Q: The target is a BadM/Rrf2 family transcriptional regulator from Methylophilus.

Target sequence: MQLTRFSDLGLRLLMYLAVNEREAPPVTVAEVAQQFNIARNHLVKVSATLTKYGYIQSIRGRTGGIVLARAPDQIRIGDVVRLLEGSEQLIDCDALHCVLNPACGLKAALHHSLMVFYETLNTYTLTDVLKGKSTGSIQQIQRNYIRLAG

Starting binder sequence: LDEIIEMLKTEDLSLKELDRVSEELWRRKVAWIQYPVDILDAVKDPKVRKEYRKKFRRTRAKFRKALKLVYEKKAEKRAQ

This is the structural model for those sequences.
Amino acid sequence: MQLTRFSDLGLRLLMYLAVNEREAPPVTVAEVAQQFNIARNHLVKVSATLTKYGYIQSIRGRTGGIVLARAPDQIRIGDVVRLLEGSEQLIDCDALHCVLNPACGLKAALHHSLMVFYETLNTYTLTDVLKGKSTGSIQQIQRNYIRLAG
Amino acid sequence: LDEIIEMLKTEDLSLKELDRVSEELWRRKVAWIQYPVDILDAVKDPKVRKEYRKKFRRTRAKFRKALKLVYEKKAEKRAQ
């Protein structure tokens, strides 16, 4: 089982923003897309979703950008993944016109397992997942970007 | 901000209180970030920009110090 690209990009974007050590200019979607070699229009959609739900805030101006709206130790990984995956069902019995719905034992077992998955992820904050080498690598990428841009 | 750093050093705060301090510090940081952007959009002289960046670095260092201290205090509380 794999997370969608949308969720992967959202988590990477939040990690990039969380380790940002510069005060100006803020990180831009263009910067992140360039540094991670990601399609900019996909990342714009991810950024818009995270802004809508209060994880990211826009900073106005020619040298504006985006920043985390919440402290990294207040961002639960399971809540983010659940938001970005968009569906709480592993299978869609209603779309398949399943004759066993609503008594489907398989649907109930899969739903329970998915809730445990998100509950387990929610034991981690964004701060918890950033310990170690990931923080240092991202900070080096950000410093290189600022030096070349500026 | 210095007042919050001193409070974190001297008072025994609960996990809930530390969470509220973290949220307040982050809210202040986000509100503050607009100021450097406005200044750097307006000021073009490289030497003047360099002096402002020094001031911005000092303020960012204070936010980082305060947030790091909150994180450390929370880790100590979780270990108890």
């Amino acid at each position: 089982m794999q997370l969608t690209r949308f969720s992967d990009l959202g988590l990477r974007l939040l990690m990039y923003l969380a380790v940002n050590e510069r005060e100006a200019p803020p990180v831009t979607v263009a910067e992140v897309a360039q540094q991670f070699n990601i399609a900019r229009n996909h990342l714009v959609k991810v950024s818009a979703t995270l802004t809508k739900y209060g994880y990211i805030q826009s900073i106005r101006g020619r040298t504006g950008g985006i920043v985390l709206a919440r402290a990294p130790d207040q961002i639960r990984i399971g809540d983010v993944v659940r938001l970005l995956e968009g569906s709480e069902q592993l299978i869609d019995c209603d779309a398949l016109h399943c004759v066993l719905n609503p008594a489907c034992g398989l649907k109930a077992a899969l739903h329970h397992s998915l809730m445990v998955f998100y509950e387990t992820l929610n034991t981690y904050t964004l701060t918890d997942v950033l310990k170690g080498k990931s923080t240092g690598s991202i900070q080096q990428i950000q410093r290189n970007y600022i030096r070349l841009a500026g | 901000l210095d007042e919050i750093i001193e409070m974190l050093k001297t008072e025994d705060l609960s996990l809930k209180e530390l969470d509220r301090v973290s949220e307040e510090l982050w809210r202040r940081k986000v509100a503050w970030i607009q100021y450097p952007v406005d200044i750097l959009d307006a000021v073009k002289d490289p030497k003047v920009r360099k002096e402002y960046r020094k001031k911005f670095r000092r303020t960012r260092a204070k936010f980082r110090k305060a947030l790091k201290l909150v994180y450390e205090k929370k880790a100590e509380k979780r270990a108890q």

A: All structures and binding effects here are computed, and only experiments could confirm them.

Q: What does W26F/Q34S, in the binder's second helix, do?

A: It is predicted to impair binding severely. In the template, the current best design, Trp26 lies against target Leu68, Arg70, Ala71 and Pro72, while Trp26 and Gln34 both hydrogen-bond to the target backbone. Phenylalanine lacks the indole NH and serine has less reach, which may explain why no reliable complex emerges.

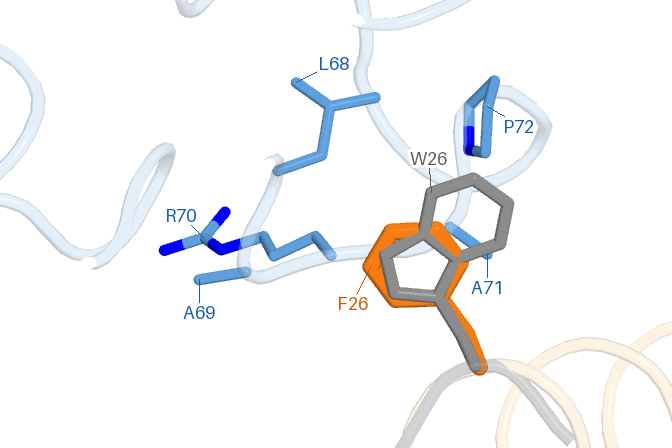
W26F beside target Leu68 to Pro72, with the old side chain gray, the new one orange and target residues blue. Each close-up shows one of several predicted models, with close polar atoms joined by dashes; the description keeps to bonds found in a majority of the models.

Q: And D19L/R60Y/K74E, spanning the second and third helices?

A: Together they are predicted to be harmless, and the template stays. Leu19 removes a like-charge pairing with target Asp73, but Glu74 creates another where Lys74 had a salt bridge. Tyr60 trades arginine's backbone hydrogen bonds along target Asn20 to Arg22 for one to Ala24. Gains and losses may cancel.

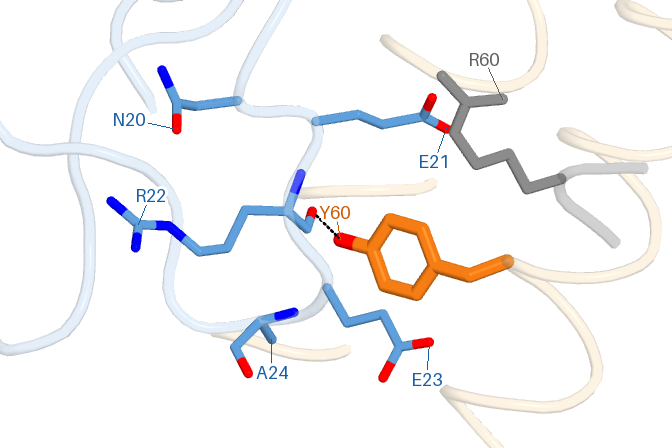
R60Y with target Asn20 to Ala24.

Q: How does W26N/V37Y fare?

A: The pair is predicted to be very harmful, leaving no dependable pose. Asparagine cannot cover tryptophan's broad patch, and tyrosine may crowd the spot where Val37, in the second helix, meets target Pro26, Ile59, Thr63 and Gly64. Either could be responsible.

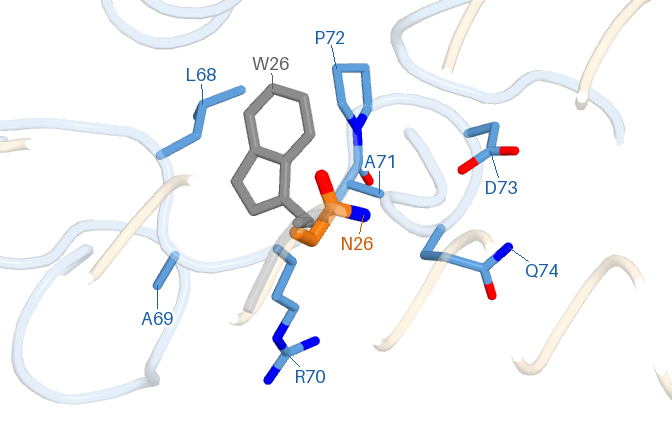
W26N, laid onto the earlier design's pose, with target Leu68 to Gln74.

Q: What about I33V/V37I/F56I?

A: These are predicted to impair binding greatly. In the template, Ile33 rests on target Ile59 and Val67, Val37 shares Ile59, and third-helix Phe56 touches target Glu23. The candidate has no trustworthy pose despite staying hydrophobic, suggesting that side-chain shape matters.

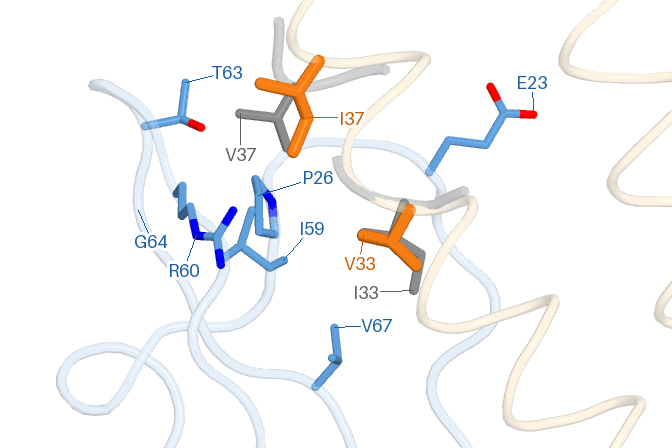
V37I and I33V with target residues including Pro26, Ile59 and Val67.

Q: What comes of E23S/R60L?

A: This candidate is predicted to improve binding and becomes the template. Binder Ser23 mostly gives up glutamate's contact with target Gln74. Leu60 loses arginine's backbone hydrogen bonds but still touches target Glu23, and binder Pro36 now meets Ala24. Removing an acid near target Asp73 might help, but the contacts offer no clear explanation.

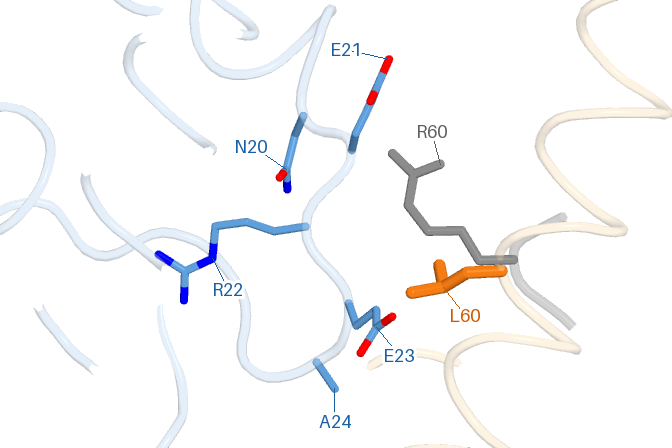
R60L with target Asn20 to Ala24.

Q: And D19E/W26Q/V30R, all in the second helix?

A: The prediction is very harmful, with no credible complex. Glu19 retains the negative charge that sat near target Asp73, Gln26 gives up the aromatic ring, and Arg30 puts a long, charged chain where valine fitted against target Gln57 and Val67. Losing tryptophan is again a plausible cause.

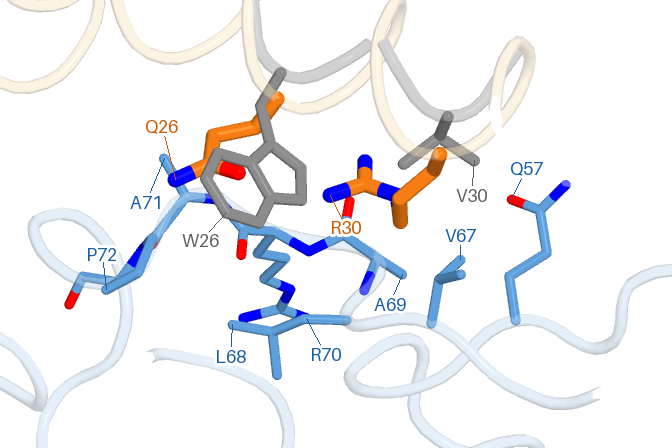
W26Q and V30R, laid onto the earlier design's pose, with target Gln57 and Val67 to Pro72.

Q: What does P36V/D41E/K68R do?

A: It is predicted to be helpful, and all three mutations enter the template. In the second helix, Glu41 keeps aspartate's hydrogen bonds to target Arg62 and Thr63 and also reaches Gly61. Val36 only grazes target Glu23 and Ala24, though replacing proline may steady the helix. Binder Gln34 gains packing on target Ile59 and Arg60, while Val37 leaves Thr63 and Gly64. Third-helix position 68 has no lasting target contact either way. No single mutation can take the credit.

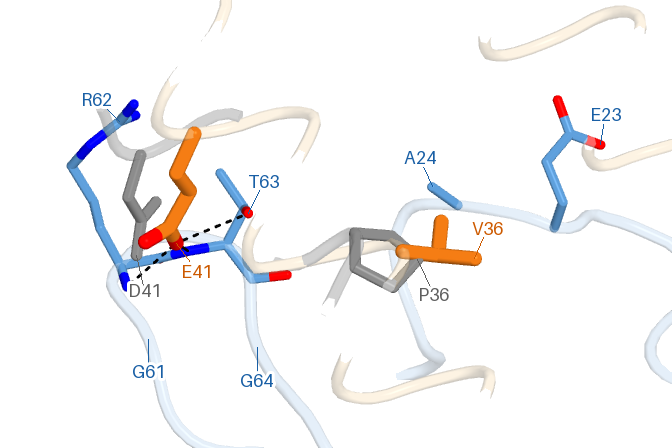
D41E and P36V with target Glu23, Ala24 and Gly61 to Gly64.

Q: How about F56H/K74E in the third helix?

A: This pair is predicted to impair binding sharply. His56 still touches target Glu23, but Glu74 turns the salt bridge with target Asp73 into a like-charge pairing. K74E was tolerated alongside D19L and R60Y, so perhaps removing Asp19 offset it there, or His56 contributes here.

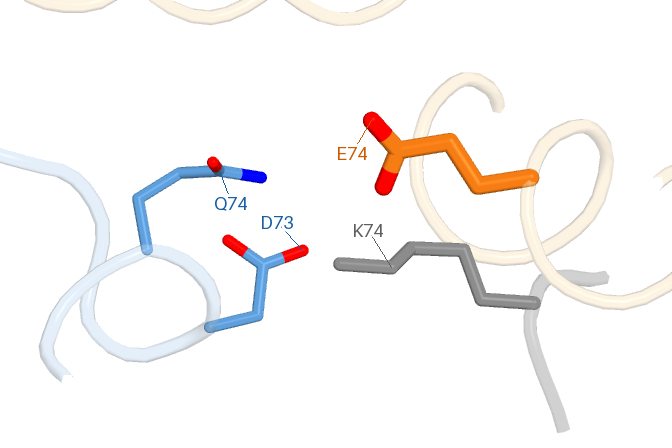
K74E with target Asp73 and Gln74.

Q: And R64E/Y71H, in the same helix?

A: They are predicted to be harmful. Arg64 packed against target Glu21 and hydrogen-bonded to its backbone, whereas Glu64, probably repelled, merely brushes Asn20. The smaller His71 keeps target Thr127 but loses tyrosine's contact with Lys131 and hydrogen bond to Asp128.

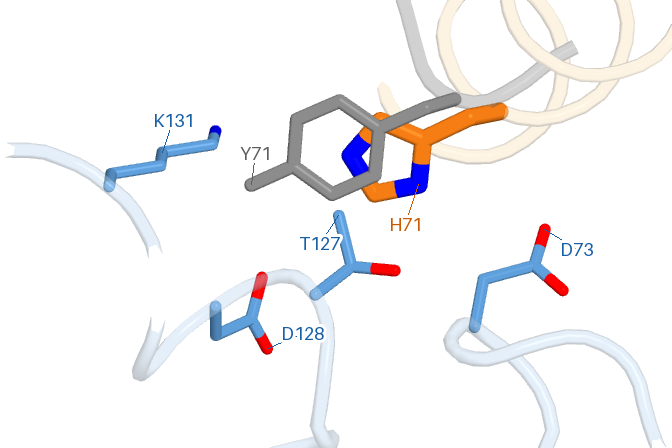
Y71H with target Asp73, Thr127, Asp128 and Lys131.

Q: What happens with Q34E/V37I?

A: Binding is predicted to be greatly impaired. Glu34 lacks the amide NH that likely bonded to the backbone of target Arg60, and that contact disappears. Ile37 keeps target Pro26 and Ile59, but binder Ile33 loses Ile59 and Val67, so the extra bulk may displace its neighbor.

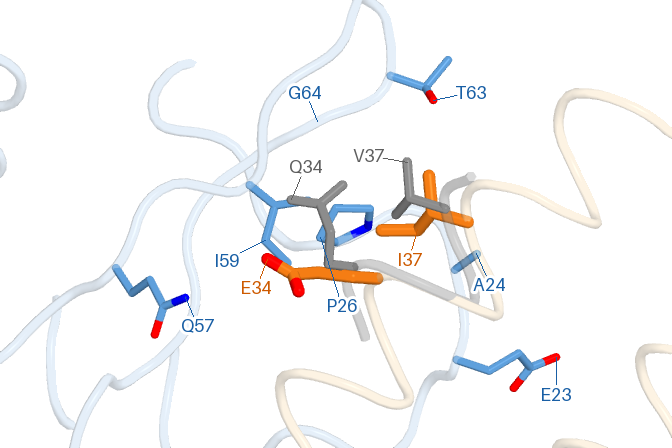
V37I and Q34E with target residues including Pro26, Gln57 and Ile59.

Q: What about S22D/V30L in the second helix?

A: It is predicted to be very harmful. Ser22 hydrogen-bonded to target Asp73, whereas Asp22 confronts it with a like charge. Leu30 adds a contact with target Ala69, but binder Trp26 loses its backbone bond to Arg70, perhaps nudged by the larger residue.

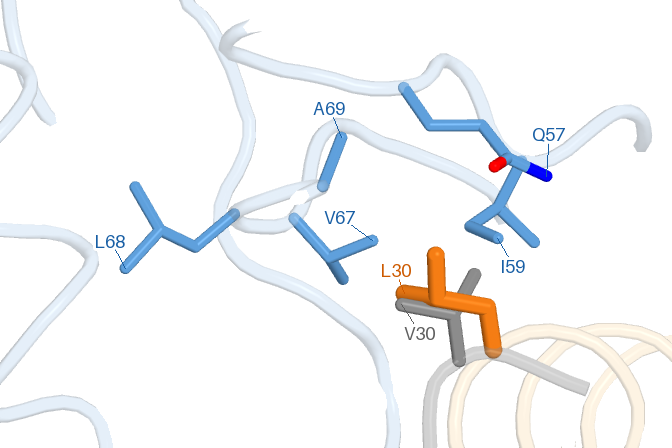
V30L with target Gln57, Ile59 and Val67 to Ala69.

Q: And V30T/R53V/V70A?

A: This set is predicted to impair binding. The more polar Thr30 keeps target Gln57 but loses Val67. In the third helix, Val53 forfeits arginine's salt bridge to target Glu23, and Ala70 gives up a faint touch on Asp73. Binder Ser22 and Trp26 also lose hydrogen bonds, so the cause may be spread out.

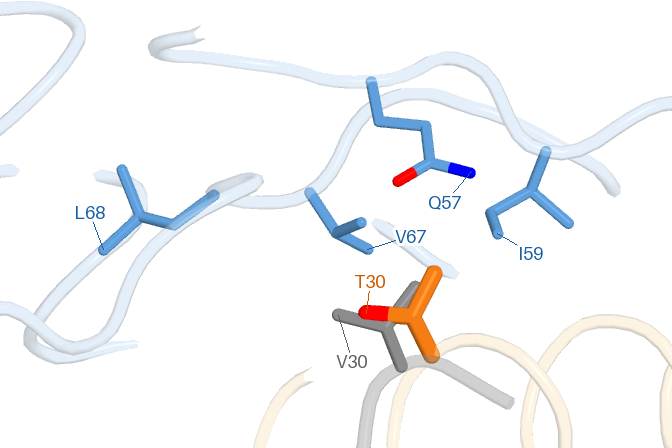
V30T with target Gln57, Ile59, Val67 and Leu68.

Q: How does V36K/L60Y turn out?

A: It is predicted to leave binding about the same, so neither mutation is kept. Lys36 forms a salt bridge with target Glu23, and Tyr60 spreads over Glu21 to Glu23 with backbone hydrogen bonds. Lost contacts at binder Ile33, Glu41 and Arg64 may offset these gains.

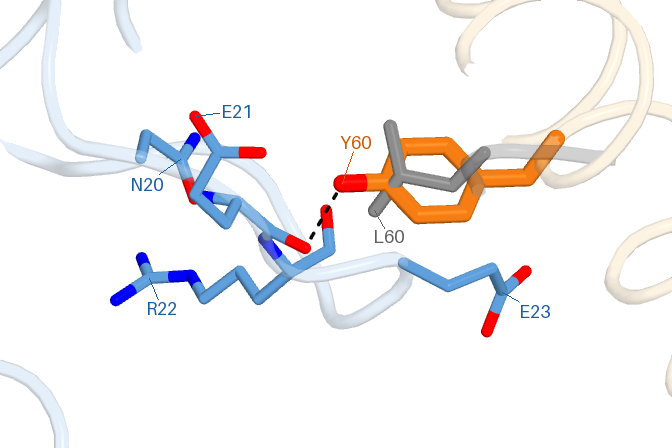
L60Y with target Asn20 to Glu23.

Q: What of V30R/E41Q/R57K?

A: The combination is predicted to be harmful. Arg30 hydrogen-bonds to target Gln57 and the Ala69 backbone, but Gln41 keeps only its backbone bond to Arg62, and third-helix Lys57 lacks arginine's salt bridge to target Glu23. The losses seem to outweigh the new bonds.

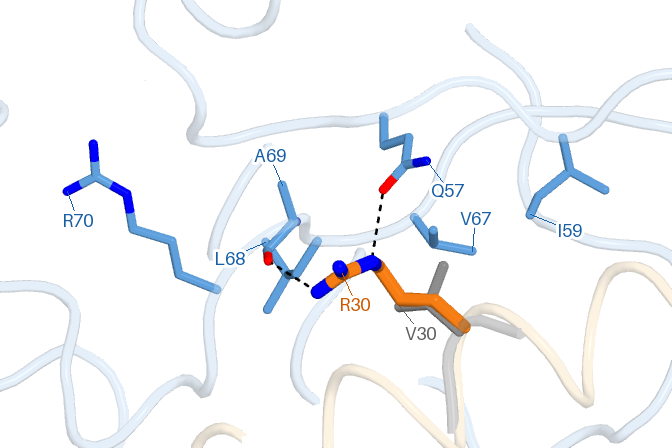
V30R with target Gln57, Ile59 and Val67 to Arg70.

Q: And V30L/R57Y?

A: These are predicted to impair binding severely. Tyr57 exchanges the salt bridge with target Glu23 for a backbone bond to Ala24. Leu30 again reaches target Ala69 while binder Trp26 again loses its bond to Arg70. The repetition suggests crowding, though leucine is never tested alone.

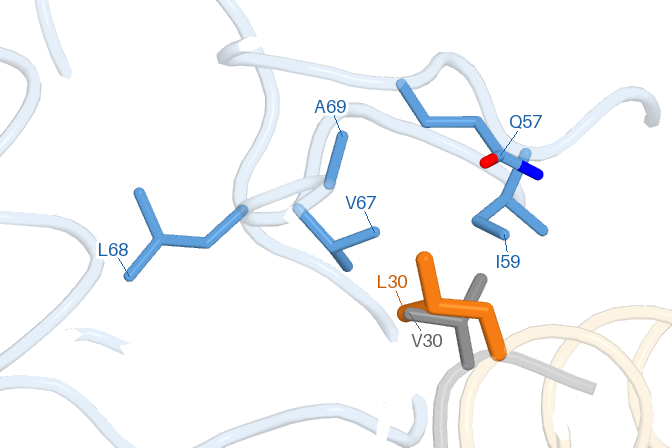
V30L with target Gln57, Ile59 and Val67 to Ala69.

Q: What does K55E/L60R do in the third helix?

A: It is predicted to improve binding and becomes the template. Arg60, the starting residue restored, adds a salt bridge with target Glu23, which leucine only touched. Binder Val36 now rests on Glu23 too, although Arg64 loses its packing and backbone bond at Glu21. Position 55 has no steady target contact before or after. The salt bridge is a plausible cause, and Arg60's return suggests that the earlier gain may have come from E23S.

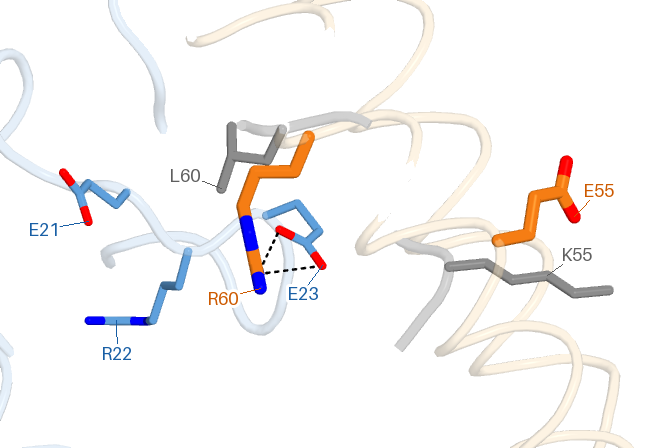
L60R and K55E with target Glu21, Arg22 and Glu23.

Q: Which design is best overall?

A: That latest template, carrying E23S/P36V/D41E/K55E/K68R. It is predicted to bind far better than the start, with a confidently modelled interface.

Final binder sequence: LDEIIEMLKTEDLSLKELDRVSSELWRRKVAWIQYVVDILEAVKDPKVRKEYRKEFRRTRAKFRKALRLVYEKKAEKRAQ

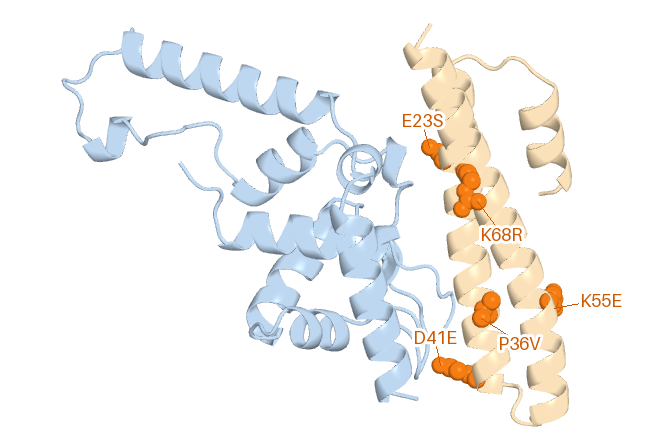
The final complex, with the target pale blue, the binder pale orange and side chains that differ from the start as orange spheres.

Q: What does this target want from a binder?

A: The predictions favor a closely fitted second helix: Trp26 against target Leu68 to Pro72, then Val30, Ile33 and Val37 over the surface formed by Val67, Ile59 and Pro26. Gln34 supplies an amide for the target Arg60 backbone, and Glu41 a carboxylate for the Arg62 and Thr63 loop.

They also favor positive residues facing the target's acids, with binder Arg60 at Glu23, Arg64 at Glu21 and Lys74 at Asp73, although position 60 also accommodates leucine or tyrosine. Binder Ser22 offers Asp73 a small hydrogen-bond donor, and Tyr71 a ring long enough to span target Thr127 and Lys131.

They weigh against replacing Trp26, enlarging Val30 or Val37, removing Arg53 or Arg57, and adding acids near target Asp73 or Glu21. Because every candidate combines mutations, each of these preferences remains an inference.